The target is an ArsR/SmtB family transcription factor from Pirellulaceae: MSATTQAKIAKQIASQADVFSALGDPTRLSLLCQLGEGSLYSITQLAEGRPQTRQSIRKHLQILESVRLVTATRRGREQLFQIEPKAIRSAAQSLEAIGRQWEDALGRLKDFVEGSSAK

The starting binder is a 72-residue minibinder: SEEERERYREIIEIAKKVKEKLEKKGYEELVEAVKIMIEYYEKLANGEMKFTEQFEYVMKFREIEAIIREYQ

Modelled complex:
């Protein structure tokens, strides 16, 4: 992998660093899965069946909102949450760039195992 | 697109051959790394990748790159 290609991928990862940090929590990933069903959910609905308190769920949602992976809409006295499609697509594009880095890594492994340097 | 899926299938075939050679030479950590790469590309080629799964593979990539770097 060239130094220029490595620098490009590092820049893409850094530009999404806050998003990936927000995704590095099992509860937040589970919340995103539920929100990915496409519905609007209240905090009470998102907390149902989970060991976390509503306040804990709220803190997780605030983190996801801070990186714009979810949005909040007020309906009357309720706050409803949903997936933000643009942010999800942007993160997916960054993941594809990382996948191309895997192609480069595979090429290096191929050269390693087929060359005499395998020692 | 179908062009992208065909490319992923080509990558899978290369990865399987690399995995076999690594197995014969006893590079267990690299074999595990290539297995994860194959899983990733298989899900992309089949259109079966969920966003949360894709993120899990991103997190695994950091570990895989560190492993590969030890052999270079």
């Amino acid at each position: 992998m060239s130094a220029t290609t490595q620098a490009k991928i590092a820049k893409q990862i850094a530009s999404q660093a806050d998003v990936f940090s927000a995704l590095g929590d099992p509860t937040r990933l589970s919340l995103l899965c539920q929100l990915g069903e496409g519905s609007l959910y209240s905090i009470t609905q998102l907390a149902e069946g989970r060991p976390q308190t509503r306040q804990s769920i709220r803190k997780h949602l605030q983190i996801l909102e801070s990186v714009r992976l979810v949005t909040a809409t007020r309906r009357g006295r309720e706050q409803l949450f949903q997936i933000e499609p643009k942010a999800i697509r942007s993160a997916a594009q960054s993941l594809e760039a990382i996948g191309r880095q895997w192609e480069d890594a595979l090429g290096r492994l191929k050269d390693f195992v087929e060359g005499s340097s395998a020692k | 697109s179908e062009e992208e899926r065909e490319r992923y299938r080509e990558i899978i075939e290369i990865a399987k051959k690399v995995k076999e050679k690594l197995e014969k030479k006893g590079y267990e950590e690299l074999v595990e790394a290539v297995k994860i790469m194959i899983e990733y590309y298989e899900k992309l080629a089949n259109g079966e990748m969920k966003f949360t799964e894709q993120f899990e593979y991103v997190m695994k990539f950091r570990e895989i790159e560190a492993i590969i770097r030890e052999y270079q």

The site is largely helical. All three binder helices meet the target's stretch from Leu95 to Glu114, which mixes hydrophobic side chains such as Trp102, Leu106 and Leu109 with charged ones. The binder's third helix also reaches a patch around target Phe20, Leu23, Cys33 and Ile88. All structures and binding effects here are computed, so experiments might show something different.

Each step alters the parent, the best design so far. Replaced residues are always the binder's, and the partners they touch are the target's.

Ala15 touches target Leu106, Leu22 touches Val113, Ile36 meets Trp102, and Phe61 lies against Ile98, Gln101 and Trp102. Were the binder to carry A15L, L22F, I36L and F61W, how would it fare? It is predicted to do far worse than the parent, with no reliable placement on the target. Three replacements add bulk, so crowding is plausible.

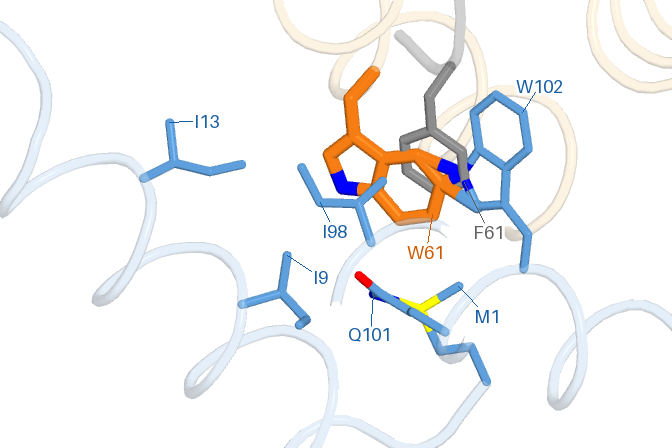
F61W near target Ile98, Gln101 and Trp102, with the old side chain gray, the new one orange and target residues blue. Dashes in these pictures mark polar contacts in a single prediction; the text follows the consensus of the predictions, so the two can differ.

Lys21 touches target Val113 and forms a salt bridge with Glu114, while Phe55 rests on Phe20, Leu23 and Leu29. How do K21M and F55L affect the bound state? Its predicted stability is about unchanged, so the parent stays. Met21 touches both old partners without the salt bridge, and Leu55 trades Leu29 for Leu95. Similar hydrophobic packing may be enough at both places.

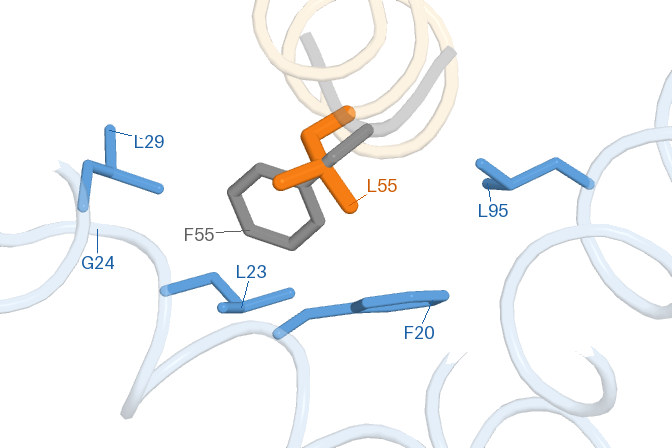
F55L with target Phe20, Leu23, Leu29 and Leu95.

Arg7 and Glu65 form salt bridges with target Glu103 and Arg108, Ala15 touches Leu106, and Val34 grazes Leu109. What do R7Y, A15S, V34F and E65D do to affinity? They lower the predicted affinity and leave the pose uncertain. Losing Arg7's charge or fitting a ring at position 34 could be responsible.

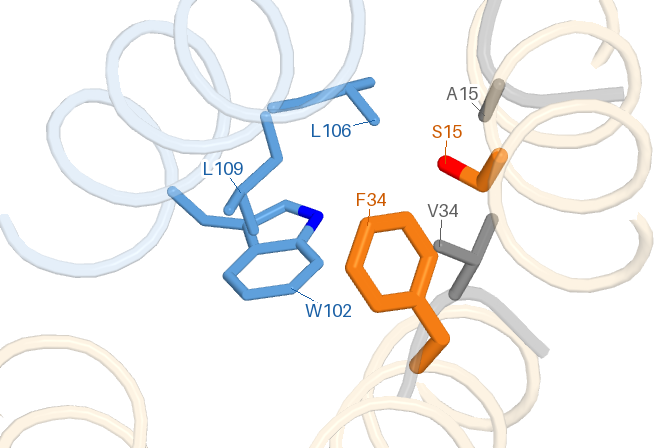
V34F and A15S with target Trp102, Leu106 and Leu109.

Glu65 pairs with target Arg108, and Ile68 leans on Leu109. With E65D and I68Q, would binding get stronger? No, it is expected to stay about the same, and neither is kept. Asp65 preserves the salt bridge. Gln68 touches Ala105, Arg108 and Leu109, hydrogen-bonding to Arg108 and the Ala105 backbone. These extra bonds may only repay the cost of taking a polar group out of water.

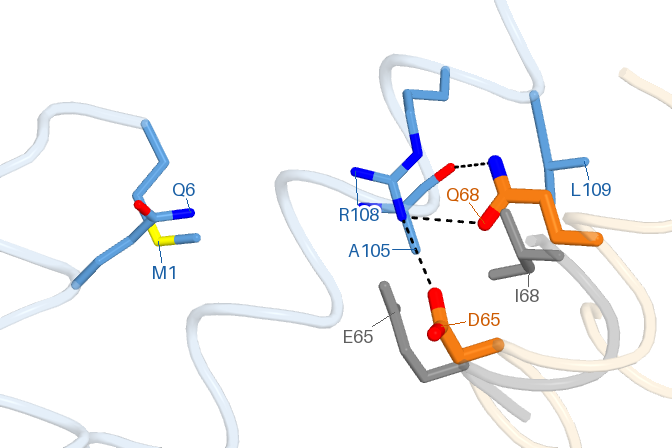
I68Q and E65D with target Ala105, Arg108 and Leu109.

Lys25 touches target Val113 and hydrogen-bonds to its backbone, while Ile68 contacts Leu109. How would a binder with K25A and I68E compare? It is predicted to be on par with the parent, which stays. Glu68 keeps Leu109 and adds a salt bridge to Arg108, but Ala25 only brushes Ala118, and binder Tyr41 loses its bond to the Gly99 backbone. Gains and losses may cancel.

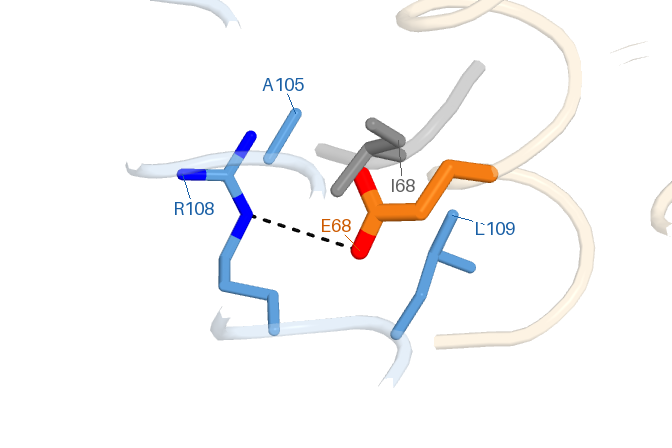
I68E with target Ala105, Arg108 and Leu109.

Tyr40 covers target Gly99 and Trp102, and Phe61 meets Ile98, Gln101 and Trp102. What is the impact of Y40E and F61L on the bound state? It is predicted to be destabilised, and no dependable pose emerges. Glutamate is probably a poor substitute for a ring beside Trp102, though Leu61 may share the blame.

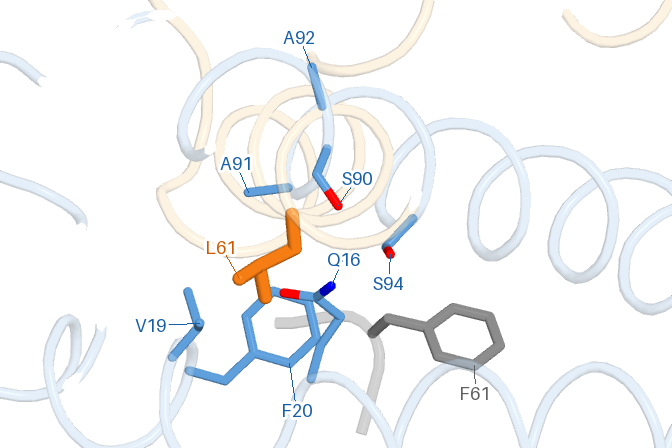
F61L overlaid on the parent's pose, with target Val19, Phe20, Ala91 and Ser94.

Ile14 touches target Leu106, and Phe61 sits against Ile98, Gln101 and Trp102. What happens to affinity with I14M and F61N? Predicted affinity rises, and this design becomes the parent. Met14 reaches Lys110 as well as Leu106. Asn61 still touches Ile98 and Trp102 and now hydrogen-bonds to Gln101 and Trp102. Elsewhere, binder Tyr40 gains a bond to the Leu95 backbone and Val34 meets Leu106, while a few contacts lapse, including binder Phe55's with Phe20. A small amide may suit these polar groups, although methionine's longer reach could matter too.

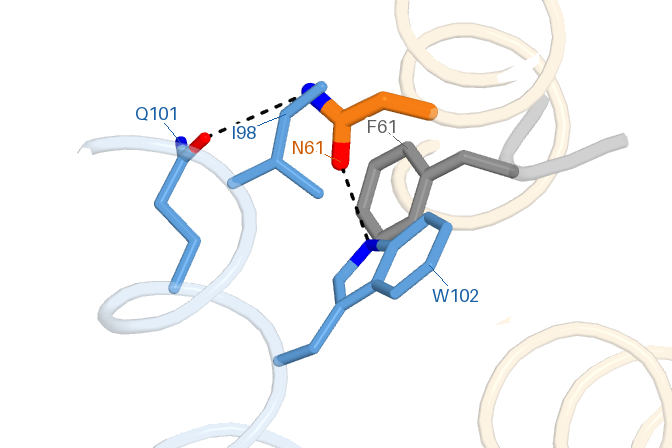
F61N with target Ile98, Gln101 and Trp102.

Ile11 rests on target Glu103, and Asn61 bonds to Gln101 and Trp102. Would I11R and N61L strengthen binding? No, it is predicted to weaken, with the binder's position left unclear. Leucine cannot make the amide's hydrogen bonds, and any attraction between Arg11 and Glu103 apparently fails to compensate.

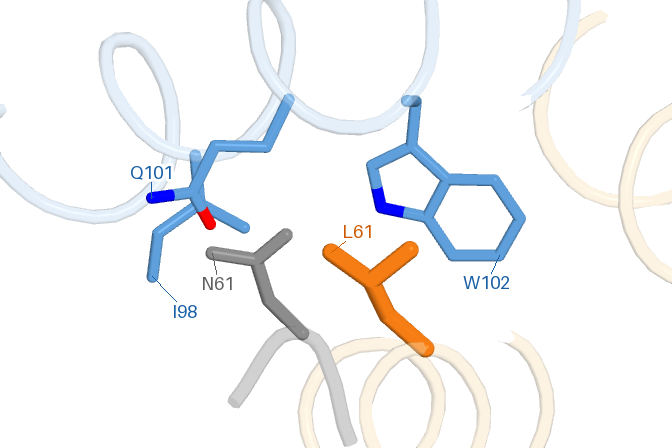
N61L with target Ile98, Gln101 and Trp102.

Lys21 touches target Val113 and pairs with Glu114, Val58 contacts Ile98, Ile64 meets Trp102, and Glu65 now bonds to Gln101. How would the binder fare with K21E, V58E, I64L and E65N? It is expected to do much worse than the parent, and has no convincing pose. Glu21 would face a like charge and Glu58 a hydrophobic surface, both plausible penalties.

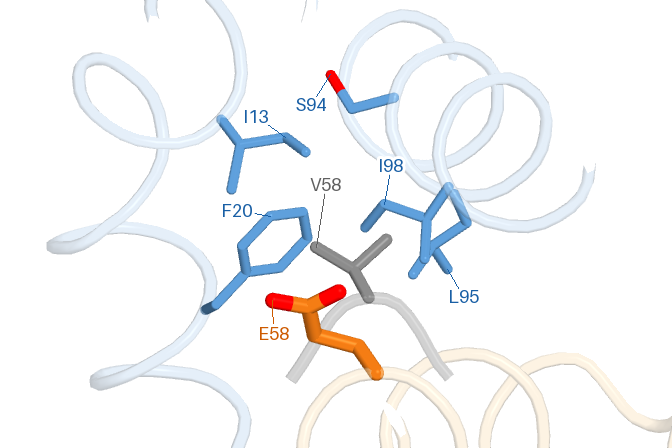
V58E with target Phe20, Leu95 and Ile98.

Val18 nestles against target Leu109 and Lys110, and Tyr57 lies on Trp102. How does the bound state respond to V18I and Y57Q? It is strongly destabilised in the prediction, which settles on no clear arrangement. Position 18 may lack room for another carbon, or Trp102 may miss the neighbouring ring.

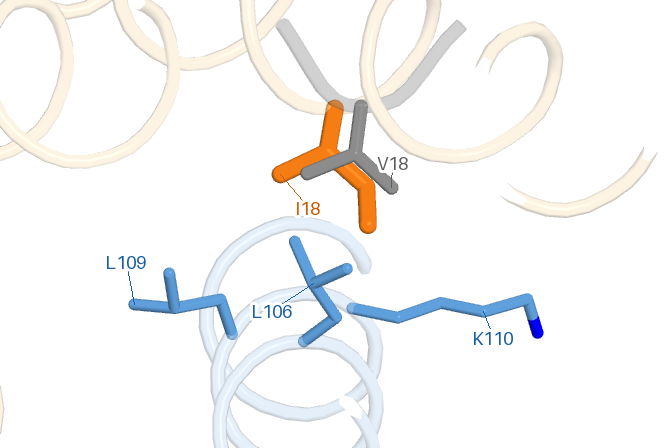
V18I with target Leu106, Leu109 and Lys110.

Asn61 bonds to target Gln101 and Trp102, and Glu65 also bonds to Gln101. What do N61F and E65L do to affinity? They reduce the computed affinity, and the pose becomes doubtful. Restoring phenylalanine while adding leucine removes both hydrogen-bonding partners of Gln101, which may leave its amide unsatisfied.

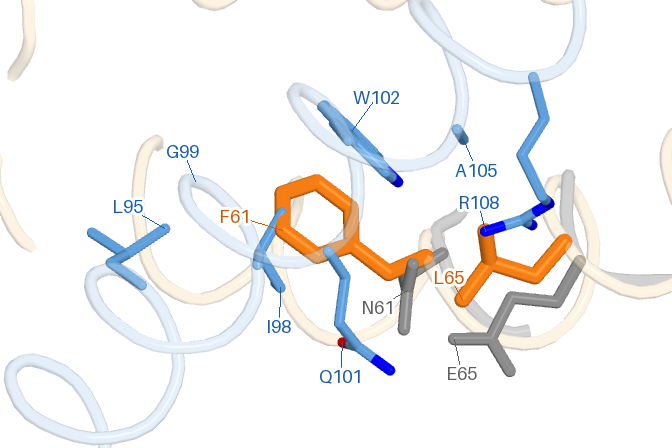
N61F and E65L overlaid on the parent's pose, with target Gln101, Trp102 and Arg108.

Val34 touches target Leu106, Thr52 meets Leu32 and Cys33, and Tyr71 rests on Phe112. Tyr40 covers Gly99 and Trp102 and bonds to the Leu95 and Gly99 backbone. Would V34I, Y40A, T52L and Y71D make binding stronger? No, it is predicted to weaken sharply, without a trustworthy pose. Removing two tyrosines probably costs considerable packing, along with Tyr40's hydrogen bonds.

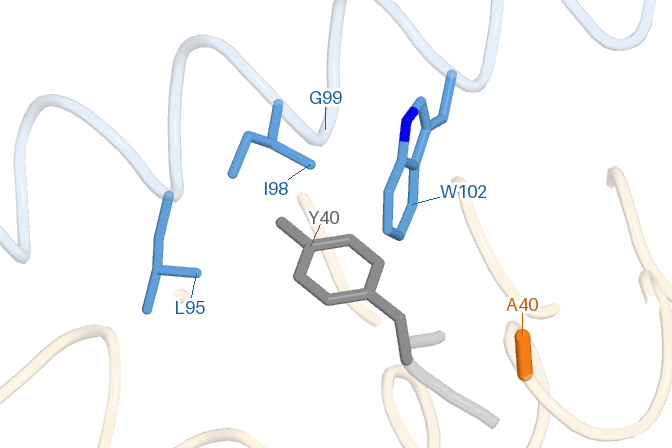
Y40A overlaid on the parent's pose, with target Leu95, Gly99 and Trp102.

Leu30 contacts target Leu109 and Phe112, Tyr40 lies by Leu95, Gly99 and Trp102, Phe51 meets Ile83 and Ile88, and Glu65 bonds to Gln101. Where would L30Y, Y40H, F51G and E65Y leave the binder? It is predicted to fall far behind the parent, with no secure placement. Glycine gives up a hydrophobic contact and can loosen a helix, while histidine may not reach Tyr40's backbone partners.

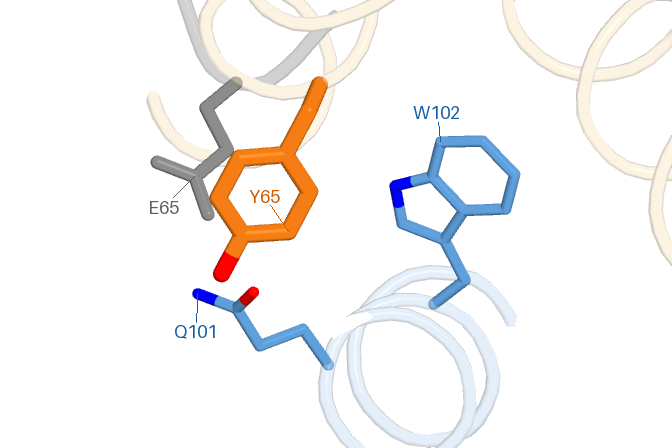
E65Y overlaid on the parent's pose, with target Gln101 and Trp102.

Ile11 touches target Glu103, Leu22 meets Phe112 and Val113, Asn61 bonds to Gln101 and Trp102, and Glu65 to Gln101. What is the effect of I11T, L22F, N61S and E65I on the bound state? The modelled complex is greatly destabilised and its geometry uncertain. Serine may be too short to copy asparagine's bonds, and Phe22 may crowd its partners.

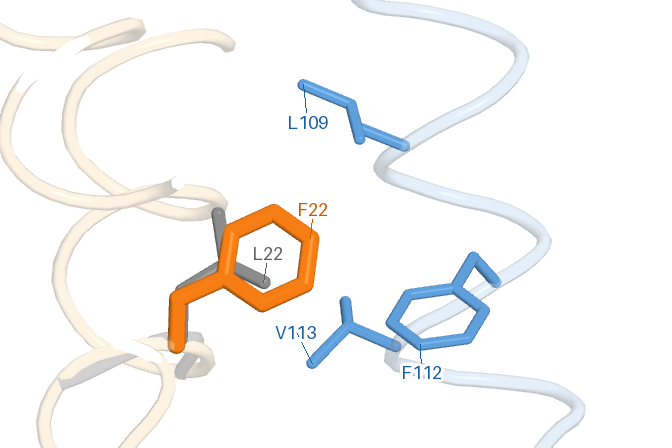
L22F overlaid on the parent's pose, with target Leu109, Phe112 and Val113.

Leu22 touches target Phe112 and Val113, Phe55 meets Leu23, Leu69 and Ala91, Met59 rests on Phe20, and Asn61 bonds to Gln101 and Trp102. How do L22E, F55T, M59T and N61V change affinity? Predicted affinity drops steeply, and no pose is well supported. Three hydrophobic contacts turn polar while a hydrogen-bonding residue turns hydrophobic, so each is a possible mismatch.

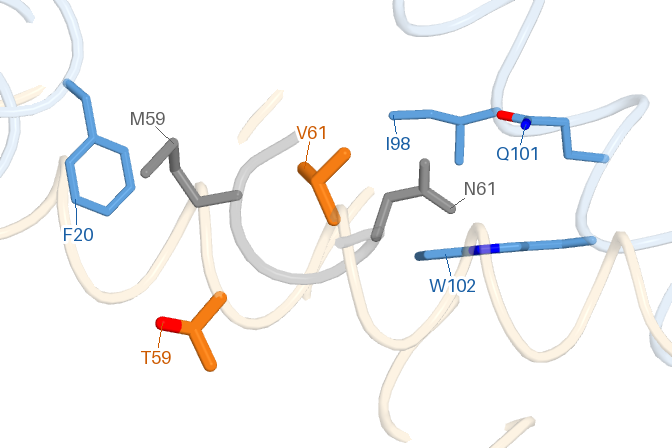
N61V and M59T overlaid on the parent's pose, with target Phe20, Ile98, Gln101 and Trp102.

Phe51 lies against target Ile83 and Ile88, and Ile68 against Leu109. If the binder carried F51V and I68Q, would it bind more tightly? No, binding is expected to be much weaker, with an unresolved pose. Gln68 was tolerated alongside Asp65 in the starting design. Trimming hydrophobic contact at both ends of the third helix may be too much for this parent.

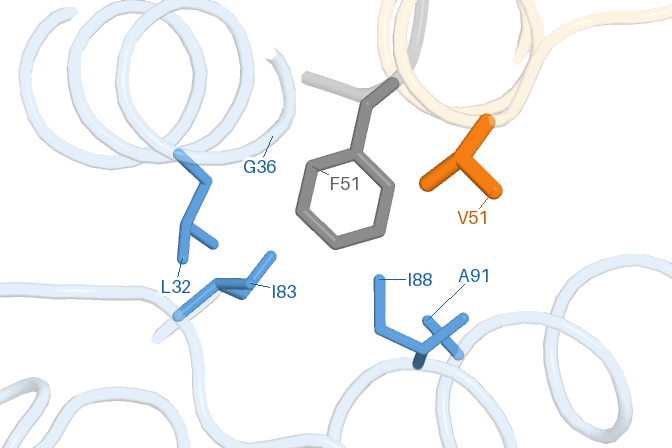
F51V with target Leu32, Gly36, Ile83 and Ile88.

Ile11 contacts target Glu103, and Tyr57 contacts Trp102. How would a binder bearing I11V and Y57S fare? It is predicted to do far worse than the parent and cannot be placed reliably. Both steps that remove Tyr57 go badly, suggesting its ring matters, though neither changes it alone.

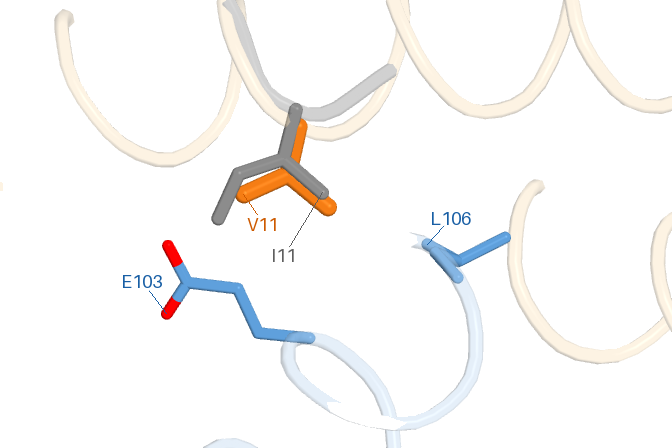
I11V overlaid on the parent's pose, with target Glu103 and Leu106.

Ile11 touches target Glu103, Lys25 bonds to the Val113 backbone, Gln54 meets Ala91 and Leu95, and Asn61 bonds to Gln101 and Trp102. How do I11K, K25Q, Q54H and N61L affect the bound state? Its computed stability falls heavily, leaving no credible pose. A positive charge at 11 with leucine at 61 again fares poorly, perhaps because the amide's bonds are lost.

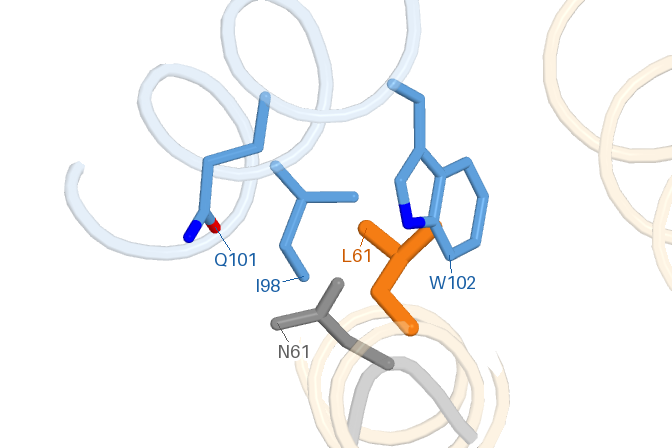
N61L overlaid on the parent's pose, with target Ile98, Gln101 and Trp102.

Lys25 touches target Val113 and bonds to its backbone, Phe51 meets Ile83 and Ile88, Thr52 meets Leu32 and Cys33, and Gln72 touches Arg108. What do K25M, F51V, T52P and Q72V do to affinity? They raise the predicted affinity greatly, and all four are kept. Met25 stays on Val113, Val51 adds Gly36, Pro52 keeps threonine's partners, and Val72 spans Arg108, Leu109 and Phe112. Binder Lys50, Phe55 and Val58 gain contacts with Cys33, Ala87 and Ala91 respectively, while binder Lys21 loses Glu114 and Leu30 loses Phe112.

Proline often suits the start of a helix, and Val72 may secure the far end. Since F51V also appeared in a much poorer design, its value seems to depend on its companions.

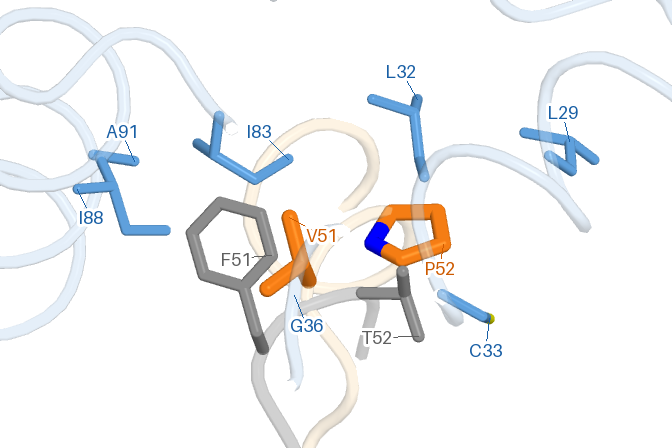
F51V and T52P with target Leu32, Cys33, Gly36, Ile83 and Ile88.

This design is the overall best, with a confidently modelled interface and predicted binding far better than the start. It carries I14M, K25M, F51V, T52P, F61N and Q72V: SEEERERYREIIEMAKKVKEKLEKMGYEELVEAVKIMIEYYEKLANGEMKVPEQFEYVMKNREIEAIIREYV

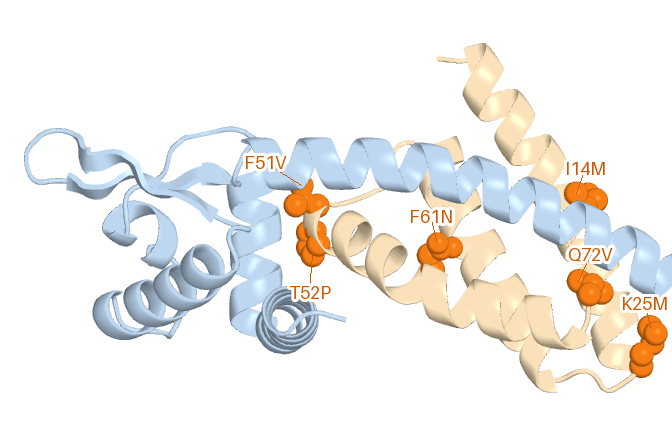
The final complex, with the target pale blue, the binder pale orange and side chains that differ from the start as orange spheres.

The predictions favor hydrophobic cover along the target's helix from Leu106 to Val113, supplied by binder Met14, Val18, Leu22, Met25, Leu30 and Val72. Around target Trp102, they favor binder Met37 and Ile64, tyrosines at 40 and 41 that bond to the target backbone, and a small hydrogen-bonding amide at 61. On the other patch, they favor compact Val51 and Pro52 together near target Ile88 and Cys33, followed by hydrophobic side chains at binder positions 55, 58 and 59.

Salt bridges to target Glu114 and Arg108 appear dispensable. The predictions argue against charges at binder positions 22 and 58, extra bulk at 15, 18, 22 and 34, and giving up Ile11, Tyr40, Tyr57 or Asn61. Every step combines replacements, so each of these preferences remains an inference.